# A nanobody against a tRNA methyltransferase, mutation by mutation

The target was tRNA (guanine-N(1)-)-methyltransferase from Deinococcus geothermalis: MLTFSFLTLFPELLAPFASEALVGKARARGLLDVQLVNMRDFAENKHLKVDDTPYGGGAGMVIRVDVVERALASLPPADEVILLTPAGERFTQQMAEELSRTTHLAFLCGRYEGFDARVERLATRELSLGDFVMMGGEAAAACVLEAVARLVPGVLGDEDSHRADSFSSGLLDYPEYTRPAEWRGEGVPEVLKGGNHAAVARWRREQALARTLARRPDLLPSAGLTPQDSAYLLTLGVTPEQLAAWGAPPPPLPKRRRGAKPNPN

The starting binder was a 117-residue nanobody: QVQLVESGGGLVQAGDSLRLSCAASGRSFRGYELGWFRQAPGKERERVASIRPVNGKPDYADSVKGRFTISRDNAKRTLYLQMNTLKPEDTAVYYCAAFRPPYGEYWGQGTQVTVSS

In silico complex, binder last:
């Protein structure tokens, strides 16, 4: 079982993510747990706030390191203590997979002007969602919860497990279609309307590869490319040299026909 | 519960090199700030070098900069201290330590390094 603990000034911002949909169902089944830790409970008296004005002057308030430390100490030791910051390592699917194999993750959710710099001494990881600043860490922590929780065994159903396998390939998602079959003169791809599941799976893989090549070619070296994928990428104008540079396997050899002669014979 | 065991200490001549190792057992080594400390006879224990878990950037005491190198191998659960150009002043008991506030700190039992002139 994986436990997520969120140290926050606003537990109510995280409560819906902890109680609703797949996370709520997974908690009810004992597959994972979520602990919302209100840092206000760890101020030492009524006149001691969770925050104070910064040394060196300036406007705003900074969350005190001693409050954060006491809140963290109230929990069983976490495998990772995660600080969400633009300065951190970029959060990826691979990192979500690593975190999903732990037993306890603690998240430090900041507000105001952020944390006292010494809070970094409490963290074991610093993660970034991207090059932007948010009002607080709760939204970013919720993103990580969603990405990691879905990887806990049993949280996704069989149908969702197929989608998770495609997403875990390291490619951008293939396009999805539903009713209506026709919209503004555009129909649904014919392969999706037939009952040929193998053709659908092949088409979906090819769409994911094409989109990744066009938008995020940097993902291709780590995407677990197959010989069939290499063959398809060649049809899109990828060169054998590019495939080799990515560590991609060569395309499958053509089947030999009995009695057939090689060209020019 | 992390247990730390140092090895590689000994008697060497001034100018020699020595490599200390610290093997960790128990819980994951990954999230710990790791360090080497030393205590010479009659002196207080001092930090020699440390490595934080987040960025992996080492930090050194001024007295060892350029001569000592700290490194960690998380797969082998081992911390190293490469000590080059040793001086008699480097004679001390060297301790491996692991810190993860607020959860705890752990210390090895130490290994003796003696540098003769």
């Amino acid at each position: 079982m994986l436990t997520f603990s969120f140290l926050t000034l606003f537990p109510e911002l995280l409560a819906p993510f902890a109680s609703e949909a797949l996370v709520g169902k997974a908690r009810a089944r004992g597959l994972l747990d979520v602990q919302l830790v209100n840092m206000r409970d760890f101020a030492e008296n009524k006149h001691l706030k969770v925050d104070d004005t910064p040394y060196g002057g300036g406007a705003g308030m900074v969350i005190r390191v001693d409050v954060v430390e006491r809140a963290l100490a109230s929990l069983p030791p976490a495998d990772e203590v995660i600080l969400l910051t633009p300065a951190g390592e970029r959060f990826t699917q691979q990192m979500a997979e690593e975190l999903s194999r732990t037993t306890h993750l603690a998240f430090l959710c900041g507000r105001y002007e952020g944390f006292d710099a010494r809070v970094e001494r409490l963290a074991t990881r610093e993660l970034s969602l991207g090059d932007f600043v948010m009002m607080g860490g709760e939204a970013a922590a919720a993103c990580v919860l969603e990405a990691v929780a879905r990887l806990v065994p049993g949280v996704l159903g069989d149908e969702d497990s197929h989608r998770a396998d495609s997403f875990s390939s390291g490619l951008l998602d293939y396009p999805e279609y539903t009713r209506p079959a026709e919209w503004r003169g555009e129909g649904v791809p014919e392969v999706l309307k037939g009952g040929n599941h193998a053709a659908v799976a092949r088409w979906r893989r090819e769409q994911a590869l094409a989109r990744t090549l066009a938008r995020r070619p940097d993902l291709l070296p780590s995407a677990g490319l197959t010989p069939q994928d290499s063959a398809y990428l060649l049809t899109l104008g990828v060169t054998p040299e590019q495939l080799a540079a990515w560590g991609a396997p060569p395309p499958p050899l053509p089947k030999r026909r009995r009695g057939a002669k090689p060209n020019p014979n | 519960q992390v247990q730390l065991v140092e090895s590689g200490g000994g008697l060497v001549q001034a100018g020699d090199s020595l490599r200390l190792s610290c093997a960790a057992s128990g819980r994951s080594f990954r999230g710990y700030e790791l360090g080497w400390f030393r205590q010479a006879p009659g002196k207080e224990r001092e930090r020699v070098a440390s490595i934080r878990p987040v960025n992996g950037k080492p930090d050194y005491a001024d007295s060892v900069k350029g001569r000592f190198t700290i490194s960690r191998d998380n797969a082998k659960r081992t911390l190293y201290l490469q000590m080059n150009t040793l001086k008699p002043e480097d004679t001390a008991v060297y301790y491996c330590a692991a810190f993860r506030p607020p959860y705890g700190e752990y210390w090895g039992q130490g290994t003796q390094v003696t540098v003769s002139s």

The site on the target comprised two helical patches (E69, L72 and A73; E120 to L122), the loops following them (L75 to D79; A123 and T124), and two strand segments (E80 and V81; R125 and E126). Both chains are numbered sequentially, without an antibody scheme.

Nothing was measured: every structure and outcome here was computed. Each step mutated the best binder so far, the incumbent, and was compared with it.

## 1. P102S

The binder's P102, in CDR3, rested against the target helix at E69, L72 and A73. Serine there was predicted to make a poorer binder than the incumbent. The variant could not be placed reliably, but a small hydroxyl side chain was probably a poor substitute for proline's nonpolar ring.

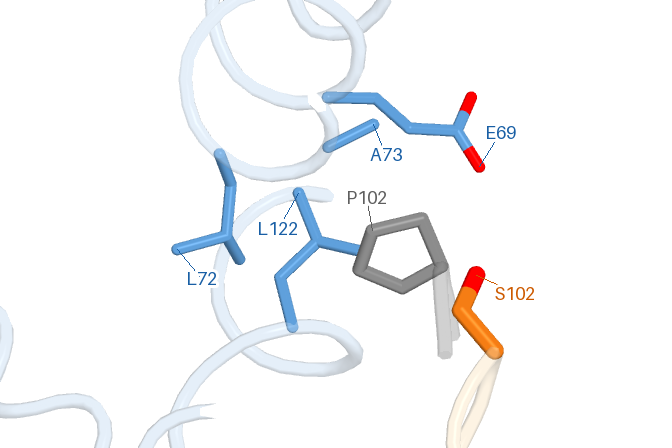
P102S near target E69, L72, A73 and L122, with the old side chain gray, the new one orange and target residues blue. The close-ups each come from a single predicted structure, whose polar contacts are dashed; some don't hold up in repeat predictions, and the text doesn't count them.

## 2. Y103W

Next along CDR3, Y103 touched only the target's P77. The binder with Y103W was predicted to outbind the incumbent by a wide margin, and replaced it. Tryptophan contacted target L72, P76, P77, A78 and V81, and hydrogen-bonded to the backbone of L72 and L75. Its larger ring apparently filled a nonpolar niche between helix and loop. Elsewhere, the binder's R30 and P53 settled against target R125 and T124, respectively.

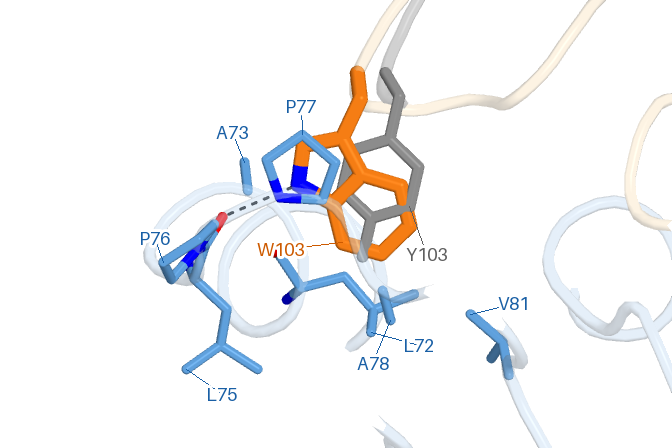
Y103W with target L72, L75 to A78, and V81.

## 3. P102V

Valine replaced the proline facing target E69, L72 and A73. The computed verdict was neutral for binding, and the incumbent stayed. Valine kept all three contacts, although the binder's W103 lost its hydrogen bond to target L72. Given the serine result, compact nonpolar bulk seemed to matter more than the ring itself.

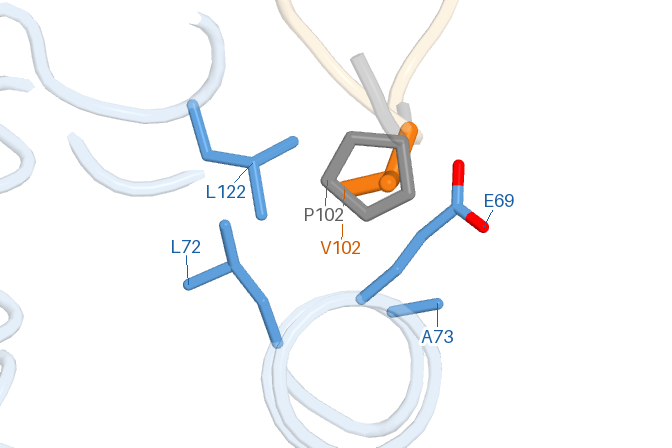
P102V beside target E69, L72, A73 and L122.

## 4. P53I

In CDR2, P53 lay against the target's T124. I'd call P53I a predicted loser for binding. Isoleucine found no lasting partner, and the binder's R30, V54 and P101 lost packing against target R125, E126 and L122, respectively. Its R52 did gain a hydrogen bond to the target's A123 backbone. Proline may have been holding the loop in shape.

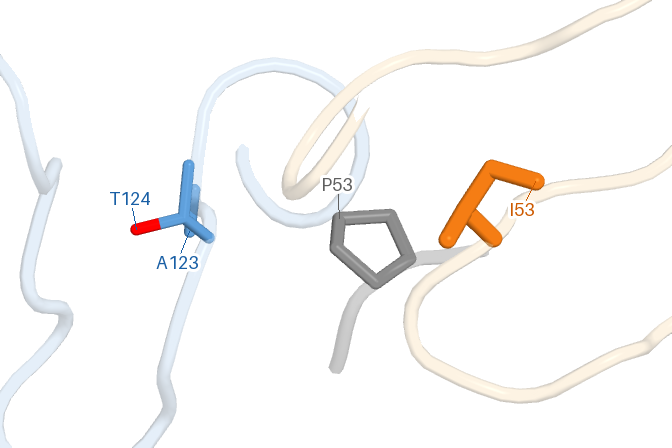
P53I near target A123 and T124.

## 5. R30Y

R30, in CDR1, formed a salt bridge with target E80, hydrogen-bonded to the T124 backbone and lay along R125 despite their shared charge. With tyrosine there, the model gave a far poorer binder than the incumbent. The ring merely grazed E80, and the binder's P53 came away from T124. Losing both the charge pair and the hydrogen bond probably explained it.

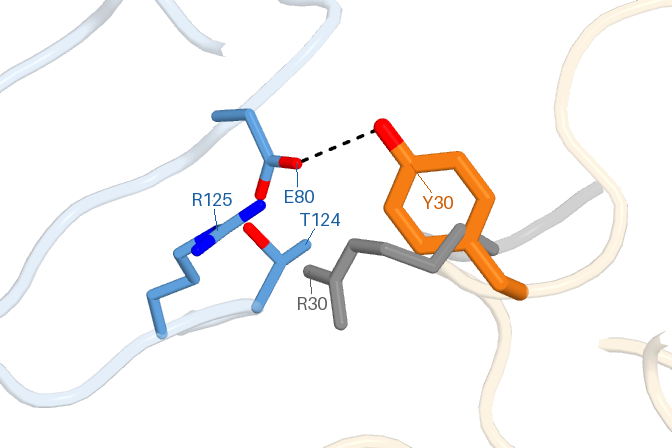
R30Y with target E80, T124 and R125.

## 6. R27N, R30Y and R100N

Three binder arginines changed together. R27 in CDR1 paired with target D79, R30 paired with E80, and R100 in CDR3 hydrogen-bonded to the A78 backbone and touched T124. The triple mutant was predicted to underperform the incumbent badly, and no trustworthy complex emerged. Removing positive charge opposite two acids was a plausible cause, but R30Y alone had been very costly, so the other mutations could not be judged.

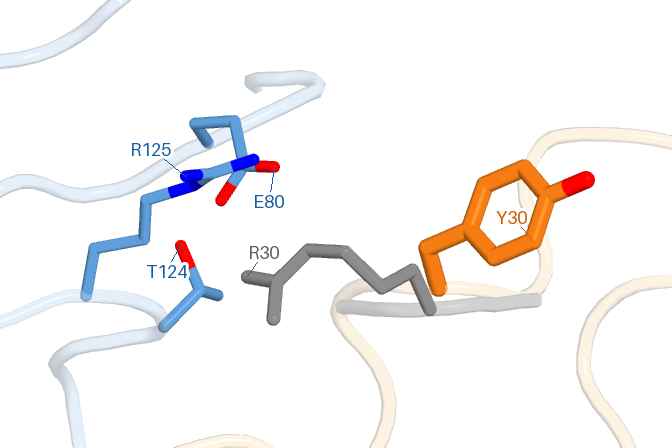
R30Y, one of the three mutations, near target E80, T124 and R125.

## 7. R27P, R100T and P102Y

These mutations replaced the binder's partners for target D79 (R27), for A78 and T124 (R100), and for the helix around L72 (P102). The computed verdict was strongly destabilizing for binding. The binder's placement was uncertain; a lost salt bridge, a shorter side chain at 100 or crowding by tyrosine could each have contributed.

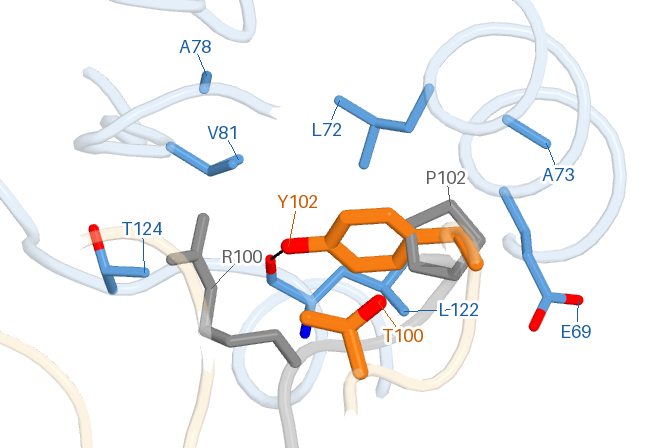
P102Y and R100T among target E69, L72, A73, A78, V81, L122 and T124.

## 8. G31R, R100M and W103Y

The binder's G31, in CDR1, only brushed target T124, while R100 bonded to the A78 backbone and W103 occupied the niche beside L72. I'd call this combination a heavy loser for predicted binding. It yielded no dependable structure. Undoing the gain of step 2 probably hurt, though the three effects could not be separated.

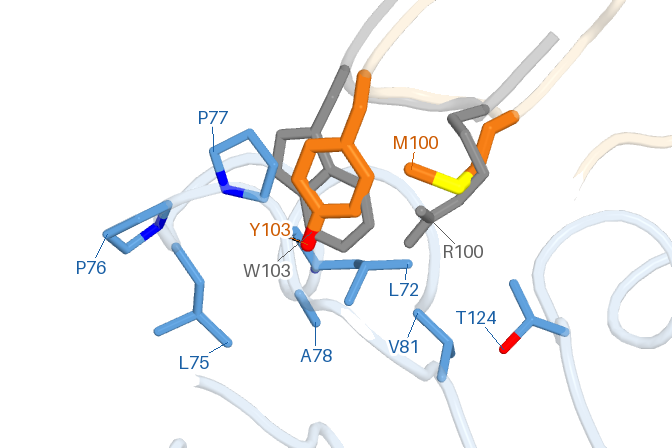
W103Y and R100M with target L72, L75 to A78, V81 and T124.

## 9. W103F

Phenylalanine replaced the tryptophan that reached target V81 and bonded to the L72 and L75 backbone. This was predicted to be a poorer binder than the incumbent. The smaller ring still touched L72 and P76 to A78, but lost V81 and both hydrogen bonds. The binder's R52 also lost a backbone hydrogen bond to target E120, and P53 left T124. Aromatic character alone seemed insufficient without the indole's reach and NH donor.

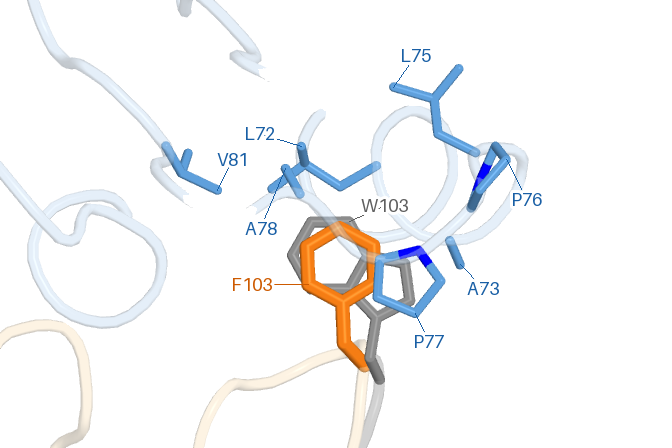
W103F with target L72, L75 to A78, and V81.

## 10. R30Y, E33Y and P53S

Beforehand, the binder's R30 and E33, both in CDR1, formed salt bridges with target E80 and R121, respectively, and P53 touched T124. The mutant was computed to fall far short of the incumbent, with no credible docking. Both charge pairs had been removed, but with R30Y present, the cost of E33Y or P53S remained unknown.

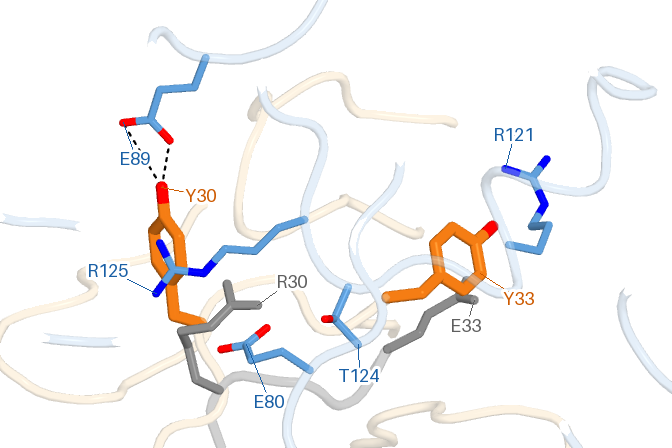
R30Y and E33Y near target E80, R121, T124 and R125.

## 11. R30Q

Glutamine replaced the arginine that engaged target E80, T124 and R125. The predicted verdict was destabilizing for binding, though less so than for tyrosine. Q30 made no consistent contact, the binder's P53 left T124, and its R52 lost the hydrogen bond to target E120. Polarity apparently could not stand in for arginine's length and charge.

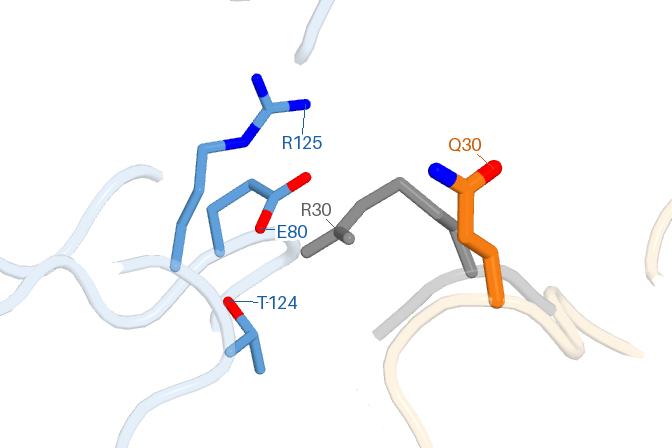
R30Q with target E80, T124 and R125.

## 12. G31A

The binder's G31 made only glancing contact with target T124. I'd call G31A a predicted winner for binding, and it became the incumbent. Alanine sat against T124, its methyl probably filling a small gap and perhaps stiffening CDR1. The gain came even though the binder's R52 and W103 lost their hydrogen bonds to target E120 and L72, respectively.

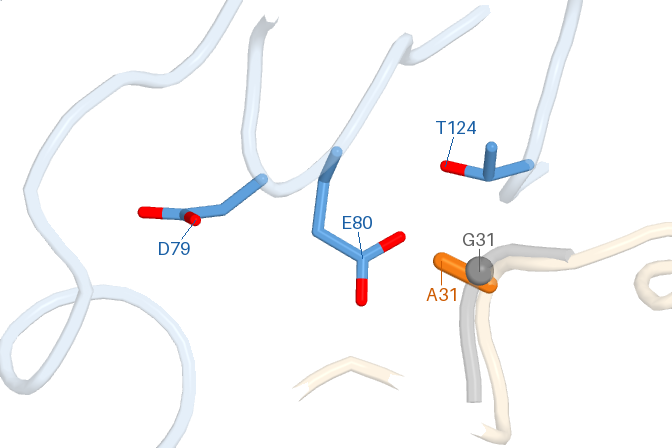
G31A near target D79, E80 and T124.

## 13. G56E

G56, in CDR2, had no regular partner on the target. Glutamate there was predicted to be on par with the incumbent, which stayed. It found no partner either, which probably explained the indifference. Nearby, the binder's R52 traded packing against target R121 for packing and a backbone hydrogen bond with E120.

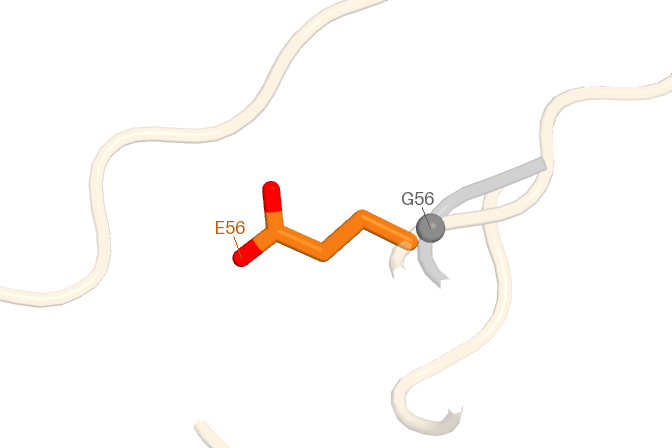
G56E, with no target residue close enough to be drawn.

## 14. P102N

Asparagine replaced the proline lying against target E69, L72 and A73. The binder with P102N was predicted to underperform the incumbent severely, and its position could not be established. As with serine, a polar group probably suited this surface poorly, whereas valine had been tolerated.

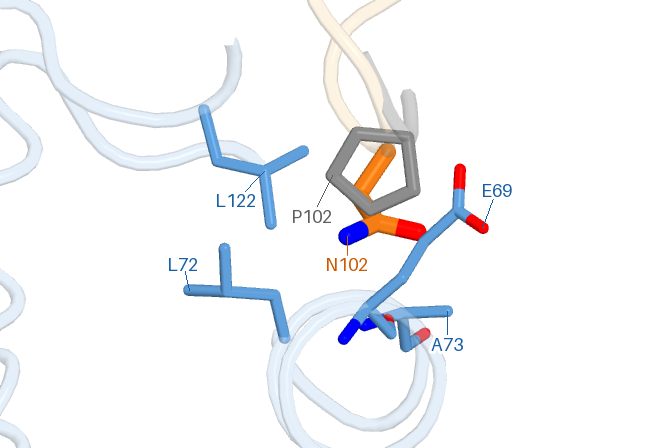
P102N laid onto the earlier design's pose, beside target E69, L72, A73 and L122.

## 15. V54D

V54, in CDR2, lay across target T124, R125 and E126. The computed verdict on V54D was destabilizing for binding. Aspartate still touched T124 and R125, but brought its negative charge close to E126. That repulsion and the lost nonpolar contact likely outweighed new hydrogen bonds from the binder's R52 to the target backbone at E120 and A123.

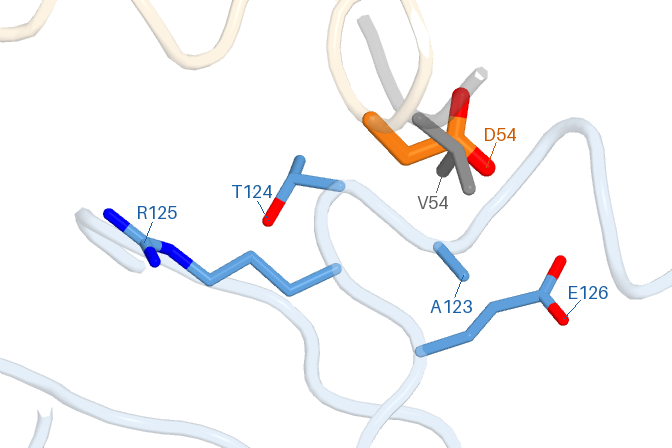
V54D with target A123 to E126.

## 16. R52L, G56E and P101I

In CDR2, R52 paired with target E120 but also pressed against the like-charged R121, and G56 had no partner. In CDR3, P101 touched target L122. I'd call the trio a winner for predicted binding, and it became the incumbent.

L52 lay against E120 and R121, I101 reached E69 as well as L122, and E56 stayed free. The binder's K57 now formed a salt bridge with E120, its V54 gained target A123, and its W103 regained the bond to L72. Relieved repulsion and added packing were both plausible causes. G56E alone had been neutral, and neither other mutation was tested singly.

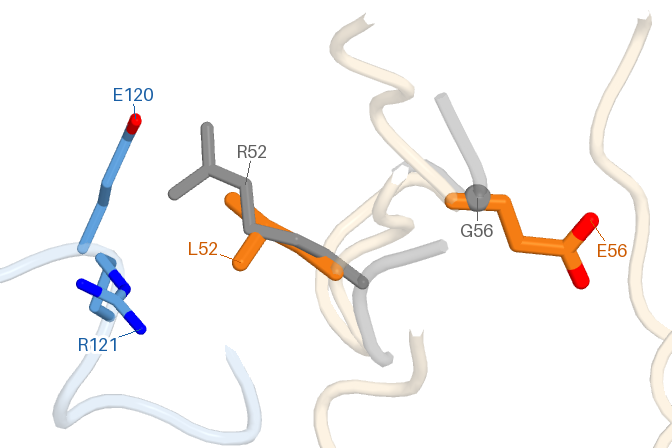
R52L and G56E, shown with target E120 and R121.

## 17. W103Y

The binder's W103 again bonded to the target backbone at L72 and L75 and reached V81. Tyrosine there was predicted to make a poorer binder than the incumbent. It kept the L72 hydrogen bond but touched only L72 and P77. Like phenylalanine, it seemed too small to fill the niche.

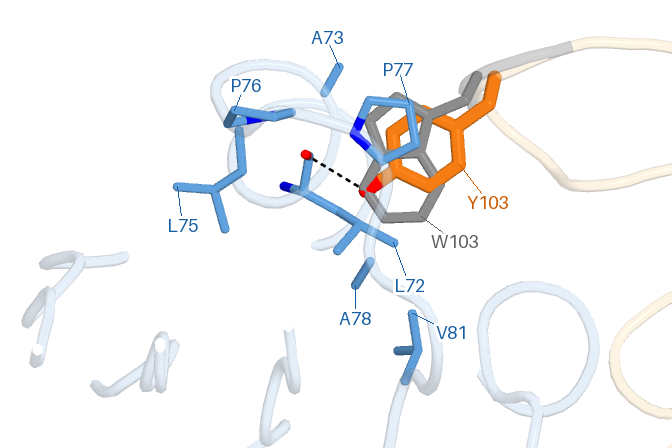
W103Y with target L72, L75 to A78, and V81.

## What this target wants

The best design came from step 16 and carried G31A, R52L, G56E, P101I and Y103W. Its predicted binding was far better than the starting nanobody's, and its interface was modelled with confidence.

Its sequence was: QVQLVESGGGLVQAGDSLRLSCAASGRSFRAYELGWFRQAPGKERERVASILPVNEKPDYADSVKGRFTISRDNAKRTLYLQMNTLKPEDTAVYYCAAFRIPWGEYWGQGTQVTVSS

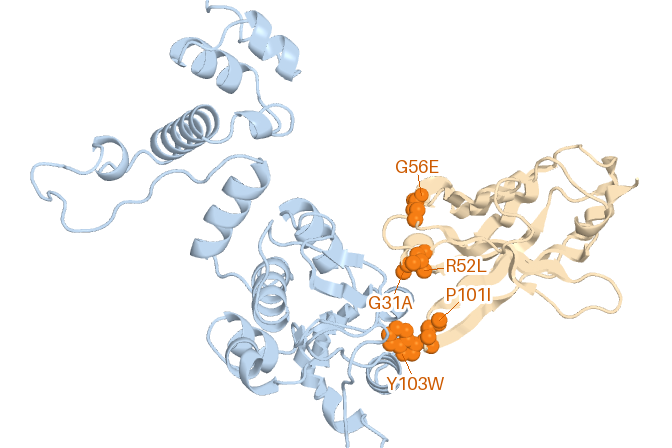
The final complex, with the target pale blue, the binder pale orange and side chains that differ from the start as orange spheres.

The predictions favored two binder anchors: tryptophan at 103, in the target niche running from L72 to V81, and arginine at 30, pairing with target E80. Around these they favored compact nonpolar residues: proline or valine at 102 against the target helix, and A31, P53 and V54 around target T124.

Binder L52 and I101, facing the target's E120 to L122 patch, were supported only in combination. E33, K57 and R100 made polar contacts with target R121, E120 and A78, respectively, but were never tested alone. Position 56 accepted glycine or glutamate.

The predictions argued against smaller aromatics at binder position 103, uncharged replacements at 30, polar side chains at 102, isoleucine at 53, and an acid at 54 next to the target's E126.